Nanobody mutations against Pseudonocardia CutA

The target is the divalent cation tolerance protein CutA from an unclassified Pseudonocardia.

Target sequence: MTLWEVSTATPTESDARALARSAVQAGLAAGAQVEGPVGSVFVHQGEYGEGQEWRVSLMTSEARRVALQGHLVECHVWENPQVTWRELGASDGCADWVERVTRAD

Starting nanobody, numbered sequentially rather than by an antibody scheme: EVQLVESGGGLVQAGGSLRLFCAASGFTVSSSAMAWLRQAPGKRREWVALILESGKKAYADSVKDRFTISRDNAKNTVSLQMNSLKPEDTAIYFCARYDDTDDDLWGQGTQVTVSS

Backbone model:
Amino acid sequence: MTLWEVSTATPTESDARALARSAVQAGLAAGAQVEGPVGSVFVHQGEYGEGQEWRVSLMTSEARRVALQGHLVECHVWENPQVTWRELGASDGCADWVERVTRAD
Amino acid sequence: EVQLVESGGGLVQAGGSLRLFCAASGFTVSSSAMAWLRQAPGKRREWVALILESGKKAYADSVKDRFTISRDNAKNTVSLQMNSLKPEDTAIYFCARYDDTDDDLWGQGTQVTVSS
């Protein structure tokens, strides 16, 4: 049973909370954490930049990972946001909870 | 004082249409992300649609291409146009403000009932 952390970042806390709330309330993630502000350094269109961002980290099942990724892109304030994911190891109770909450009805 | 009041619900036959309205007072609807959620009997509340401050819109897969969220800044309202309604759309519909606080603002909801 494979669990995933799916992550993105936004320019404001309210944008991050909108992603977290809509994803969890859509049943696409069992939970989400919003953290920030975090310092951000990057290259965009050949230009070095710095700023502040808020991270959103969402926990989901294999069955919902792709739908969650699509949701984050569609609801993001940016047109081409970075959306990344990594596989999670989890305790049995955590894995059962994530599977149960994200199960399609 | 900050309030959201939903209206426009009712009884409609499958295949029909309804338009829901959410009137806001105490804040400007364009200053926050606004959402519609719904709750059917025995189910948890689920997200339906979102409109960002920028005007960008997003929808749950179950309502995509049938529902449209809109915002009228002059009237300070958010609306949800619901077309091609199905019995599965039967629920209490809530308007919500998503902001940077822990407490979301919700209205009392408006009942939509779709009969076969």

Every structure and binding effect described here is a computational prediction, not a measurement.

The first variant is p.Tyr98Asn, in CDR3 of the binder. Tyr98 lies against target Ala18, Arg21 and Ser22 and hydrogen bonds to Gln25. The mutation is predicted to leave the binder's hold on the target far looser than that of the starting design. No reliable bound structure emerges, so the new contacts are unknown. Asparagine can hydrogen bond, but is probably too short to span this stretch of target helix. The starting sequence remains the working design.

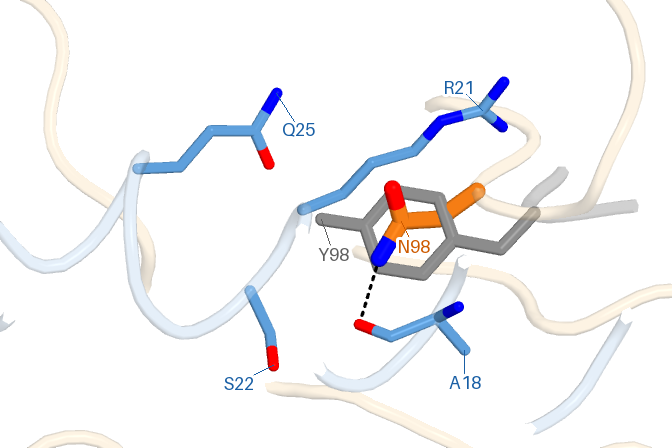
Binder mutation p.Tyr98Asn, with the old side chain in gray, the new one in orange, and target Ala18, Arg21, Ser22 and Gln25 in blue. The close-ups each come from a single predicted structure, whose polar contacts are dashed; the discussion ignores those that don't recur across predictions.

The variant p.Tyr98Trp puts a larger aromatic ring in place of the same tyrosine, along the target helix from Ala18 to Gln25. This binder is a far weaker predicted hit than the working design. Its placement on the target is uncertain. Aromatic character alone is apparently insufficient: the indole may be too wide, and it has no hydroxyl to offer Gln25.

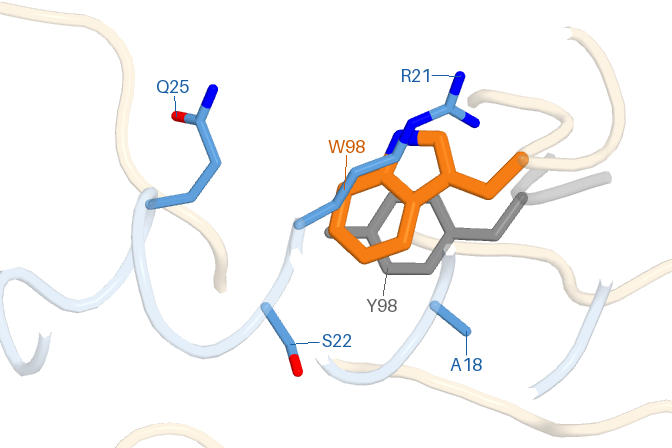
Binder p.Tyr98Trp beside target Ala18, Arg21, Ser22 and Gln25.

In CDR2, p.Leu50Val shortens a binder leucine that rests on target Cys75. The mutation severely compromises predicted affinity for the target. The complex cannot be modelled with confidence. Valine is still hydrophobic, so the likely difficulty is its shorter reach or its branching next to the backbone.

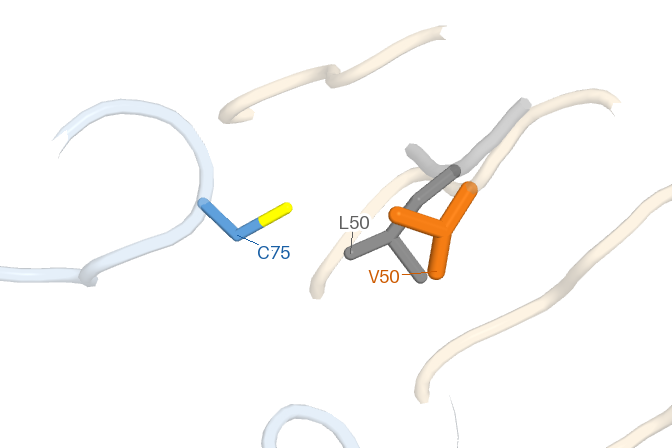
Binder p.Leu50Val with target Cys75.

The variant p.Asp99Glu adds one methylene to a CDR3 residue whose backbone hydrogen bonds to target Arg21. The resulting binder is predicted to underperform the working design. Glu99 keeps both the backbone bond and the negative charge, so the contacts do not explain the loss. The longer side chain may be harder for the loop to accommodate.

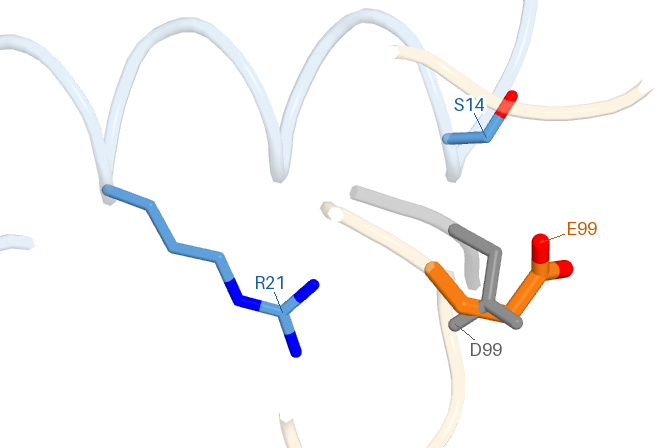
Binder p.Asp99Glu near target Ser14 and Arg21.

Binder Thr101, also in CDR3, likewise meets target Arg21 through a backbone hydrogen bond, and p.Thr101Trp gives it a much bulkier side chain. Carrying this mutation, the nanobody is expected to bind about as well as the working design. Trp101 lies against target Arg17, Arg21 and Val34, and a backbone bond to Arg21 now comes from binder Asp100 instead. Binder Lys56 gains contact with target His76 but loses hydrogen bonds to the backbone of Val73 and Glu74. Gains and losses may cancel, and the mutation is not kept.

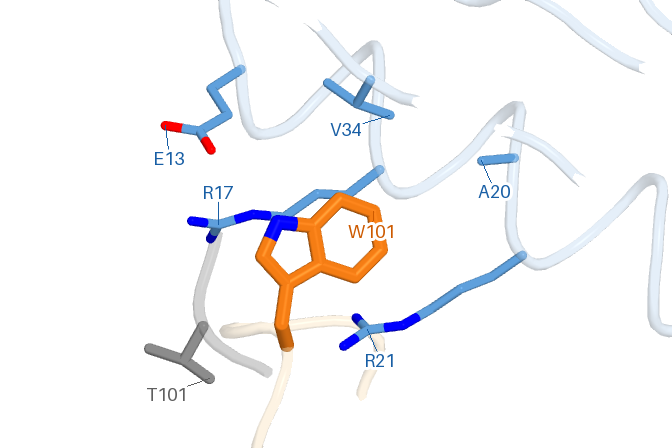
Binder p.Thr101Trp among target Glu13, Arg17, Ala20, Arg21 and Val34.

The variant p.Tyr98Phe removes only the hydroxyl from the binder tyrosine that covers target Ala18, Arg21 and Ser22 and bonds to Gln25. Swapped into the working design, the change greatly impairs computed binding. No dependable binding geometry is found. Because the ring is preserved, the result points to the hydroxyl, and plausibly its hydrogen bond to Gln25, as a major part of what tyrosine contributes.

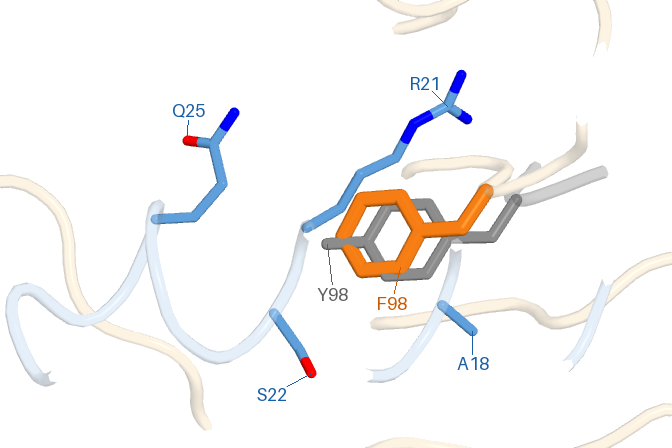
Binder p.Tyr98Phe with target Ala18, Arg21, Ser22 and Gln25.

Toward the end of CDR3, p.Asp104Gly removes a binder side chain that forms a salt bridge with target Arg21. This leaves the predicted hold on the target about as it was. Gly104 only grazes Arg21, which suggests that the salt bridge adds little, as is common when water competes for both charges. The working design keeps its aspartate.

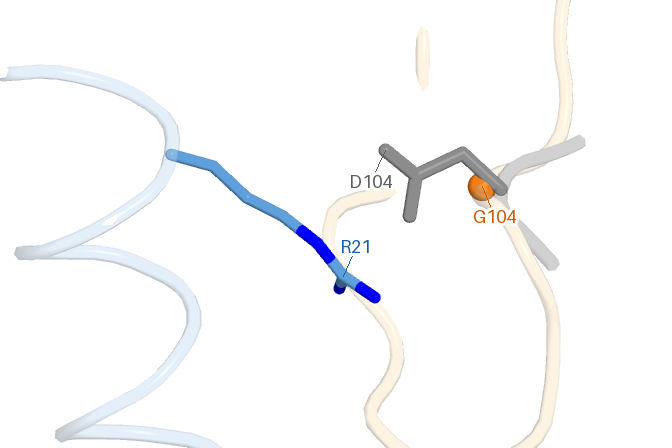
Binder p.Asp104Gly next to target Arg21.

The variant p.Asp102Tyr replaces another CDR3 aspartate, this one paired with target Arg17. The binder comes out as a weaker predicted hit than the working design. Tyr102 makes no salt bridge and only brushes target Arg21, while binder Asp100 loses its contact with target Ser14. The charge pair with Arg17 seems useful, and the ring finds little surface to make up for it.

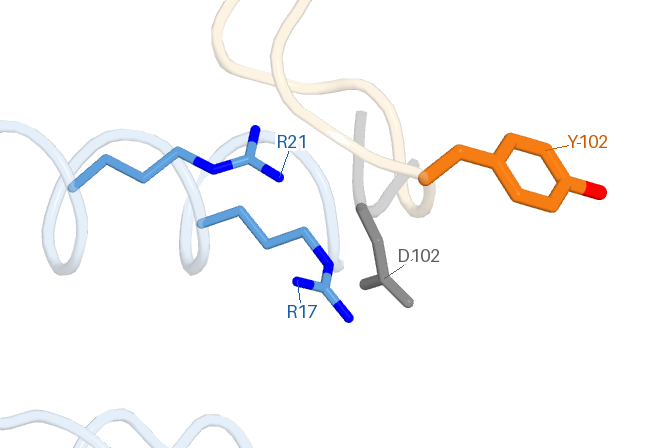
Binder p.Asp102Tyr with target Arg17 and Arg21.

With p.Leu50Ile, the CDR2 leucine that touches target Cys75 becomes its isomer. The mutation sharply reduces modelled affinity relative to the working design. Ile50 makes only marginal contact with target Ala18 and Cys75. Since size and hydrophobicity are nearly unchanged, shape is the likely cause: branching nearer the backbone puts less bulk where the target sits.

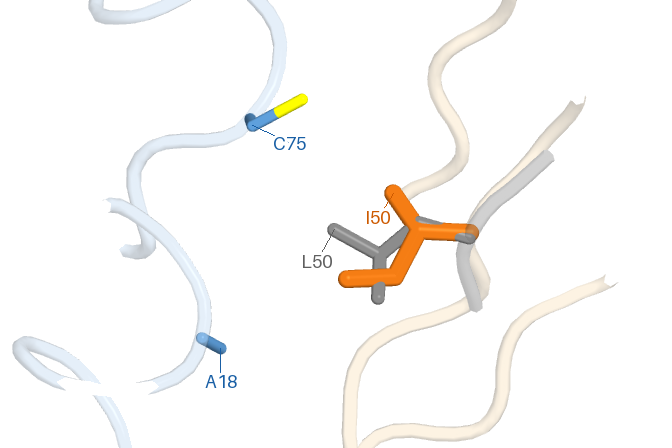
Binder p.Leu50Ile beside target Ala18 and Cys75.

The variant p.Leu52Val trims a second CDR2 leucine, which leans on Val77 in a target loop. In the prediction, this binder falls far short of the working design. It settles into no trustworthy position on the target. A shorter, beta-branched residue may be unable to bridge the gap to that loop.

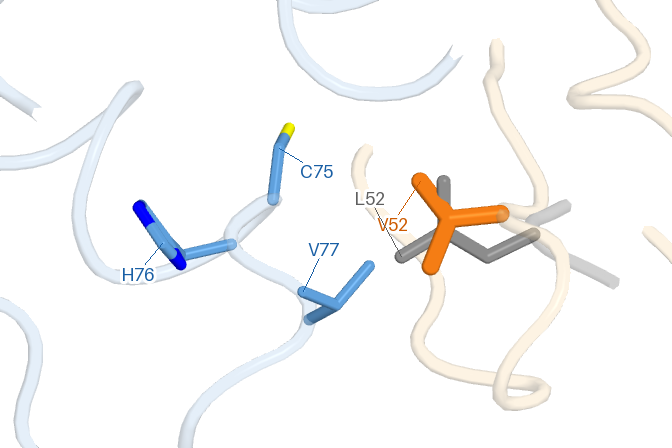
Binder p.Leu52Val near target Cys75, His76 and Val77.

The variant p.Leu50Gly removes altogether the binder side chain resting on target Cys75. Carrying it, the nanobody is expected to be a far weaker binder than the working design. The bound arrangement is too uncertain to read contacts from. Glycine probably leaves a gap in the interface and may also loosen the strand leading into the CDR2 loop.

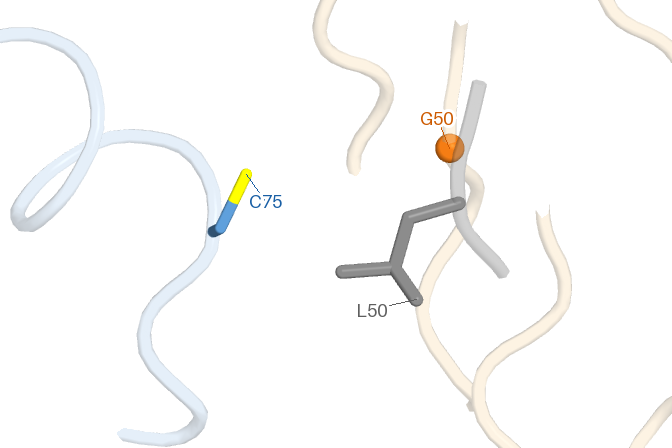
Binder p.Leu50Gly with target Cys75.

With p.Leu52Tyr, a hydroxyl-bearing ring replaces the CDR2 leucine whose target partner is Val77. Introduced into the working design, the change boosts predicted binding. Tyr52 retains Val77, extends to target Asp15, Ala18 and His76, and hydrogen bonds to the backbone of Cys75. Binder Leu50 shifts from target Cys75 to Ala18, and binder Lys56 gives up its bonds to the target backbone at Val73 and Glu74. The ring probably outweighs those losses by spanning the space between helix and loop, with a polar anchor as well. This variant becomes the working design.

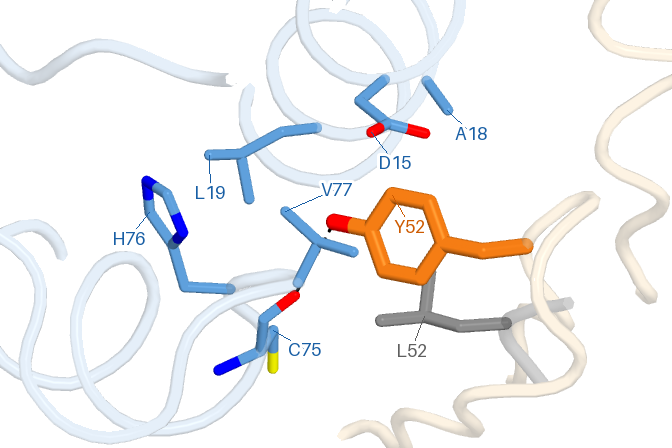
Binder p.Leu52Tyr among target Asp15, Ala18, Leu19, Cys75, His76 and Val77.

The variant p.Asp104Ile puts a hydrophobic residue in CDR3 where, in the Tyr52 background, the aspartate has no persistent contact with the target. The mutation makes the predicted hold tighter than that of the working design. Ile104 sits against target Arg21, while target Arg17 gains a hydrogen bond from the backbone of binder Thr101 and regains its salt bridge with binder Asp102. Arginine has a hydrocarbon stem as well as a charged tip, and covering it may steady the whole loop. The working design now carries p.Leu52Tyr + p.Asp104Ile.

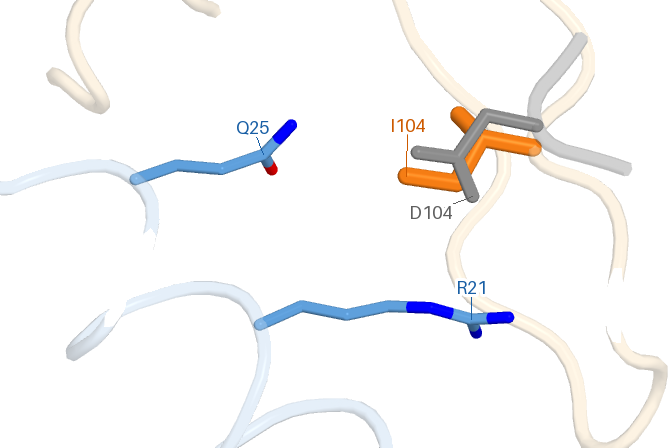
Binder p.Asp104Ile beside target Arg21 and Gln25.

On this background, p.Thr101Trp alters a binder residue whose backbone bonds to both target Arg17 and Arg21. The result is a predicted hit comparable to the working design. Trp101 keeps the Arg17 bond and lies along that residue, but drops the bond to Arg21. Binder Tyr98 gains hydrogen bonds with target Arg21 and contact with Ser22, whereas binder Asp99 and Asp100 lose their backbone bonds to the arginines and framework Trp47 parts from target Ala26. The contacts appear to be redistributed without net benefit, and Thr101 stays.

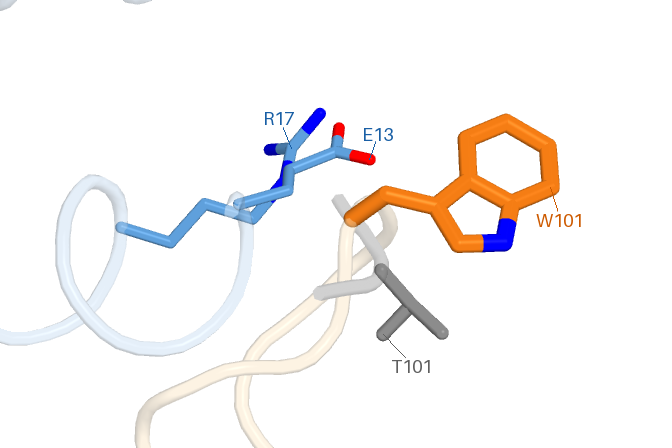
Binder p.Thr101Trp with target Glu13 and Arg17.

The variant p.Tyr98Ser keeps a hydroxyl but removes the ring of the binder tyrosine, which now touches target Ala18 and Arg21 and bonds to Gln25. The mutation heavily compromises computed affinity. Ser98 still meets Ala18 and forms a hydrogen bond to Arg21, but the link to Gln25 is gone. Taken with the phenylalanine result, this suggests that the position needs both the hydroxyl and the ring that holds it out at the proper distance.

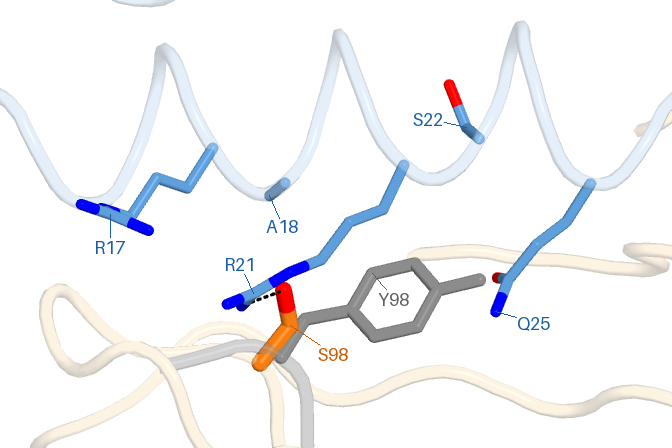
Binder p.Tyr98Ser among target Arg17, Ala18, Arg21, Ser22 and Gln25.

With p.Thr101Asn, an amide side chain replaces that of the CDR3 threonine whose backbone bonds to target Arg17 and Arg21. This binder is predicted to roughly match the working design. Asn101 loses both backbone bonds, but rests against Arg17 and hydrogen bonds to it through its side chain. Binder Tyr98, Asp99, Asp100 and Trp47 gain and lose the same contacts as with tryptophan in this background. Such similar results from very different residues suggest that the side chain at 101 matters little, and the working design keeps threonine.

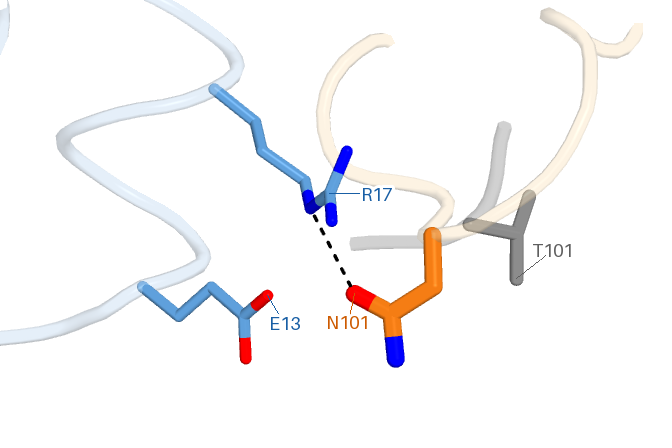
Binder p.Thr101Asn near target Glu13 and Arg17.

In CDR2, p.Tyr52Thr substitutes a small polar residue for the tyrosine that contacts target Asp15, Ala18, His76 and Val77 and bonds to the Cys75 backbone. Carrying this mutation, the nanobody is expected to be a far weaker binder than the working design. Thr52 reaches only Val77. Binder Leu50 moves from target Ala18 back to Cys75, and binder Glu53 comes close to the similarly charged target Asp15. Loss of the bridge between helix and loop is the likely cause, perhaps compounded by that repulsion.

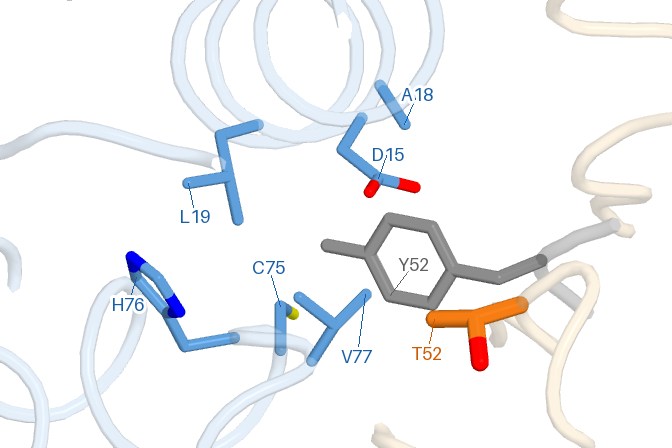
Binder p.Tyr52Thr with target Asp15, Ala18, Leu19, Cys75, His76 and Val77.

The variant p.Asp99Ser takes the charge off the CDR3 residue that bonds through its backbone to target Arg21. Swapped into the working design, the change does not appreciably alter predicted binding. The backbone bond persists, and binder Glu53 gains a hydrogen bond to target Ser14. The charge seems dispensable, which fits the idea that glutamate's drawback is its length, although the two mutations are made in different backgrounds. Serine is not adopted.

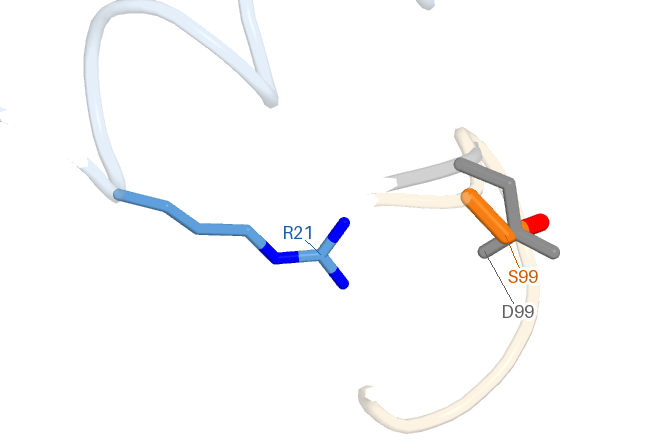
Binder p.Asp99Ser next to target Arg21.

The best design overall carries p.Leu52Tyr + p.Asp104Ile. It is predicted to bind far better than the starting nanobody, and its interface is modelled with confidence.

Final sequence: EVQLVESGGGLVQAGGSLRLFCAASGFTVSSSAMAWLRQAPGKRREWVALIYESGKKAYADSVKDRFTISRDNAKNTVSLQMNSLKPEDTAIYFCARYDDTDDILWGQGTQVTVSS

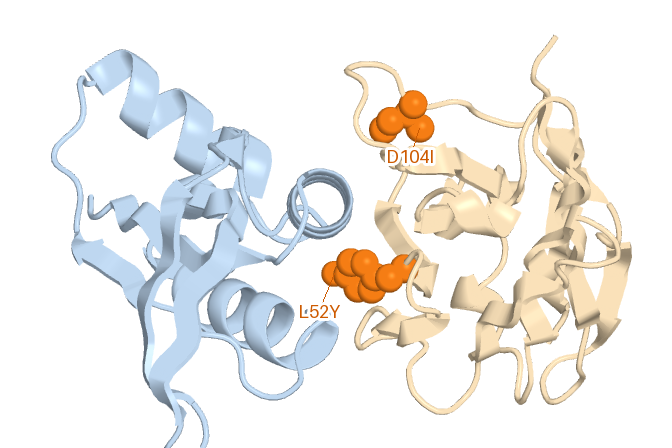
The whole final complex, with the target in pale blue, the binder in pale orange, and binder Tyr52 and Ile104 as orange spheres.

The predictions favor a binder that covers the target helix from Glu13 to Ala26 together with the neighboring patch around Cys75, His76 and Val77. Binder positions 98, 50 and 52 are the most sensitive of those tested. Position 98 favors tyrosine, with its ring on the helix and a hydrogen bond to target Gln25. Position 50 favors leucine over valine, isoleucine and glycine, all compared before Tyr52 is introduced. Position 52 favors a tyrosine long enough to touch both helix and loop.

Around the target arginines, the predictions favor aspartate at binder position 102 to pair with Arg17, and hydrophobic isoleucine at 104 to lie against Arg21. Binder positions 99 and 101 act mainly through the backbone and gain nothing from the replacements tried. The framework also makes contacts, with Trp47 across target Ser22, Gln25, Ala26, His71 and Cys75, and Lys64 paired with target Glu74, but no variant tests their importance. The changes the predictions argue against are replacing Tyr98 or Leu50 even conservatively, placing a short beta-branched residue at 52, lengthening Asp99 to glutamate, and trading the charge at 102 for tyrosine.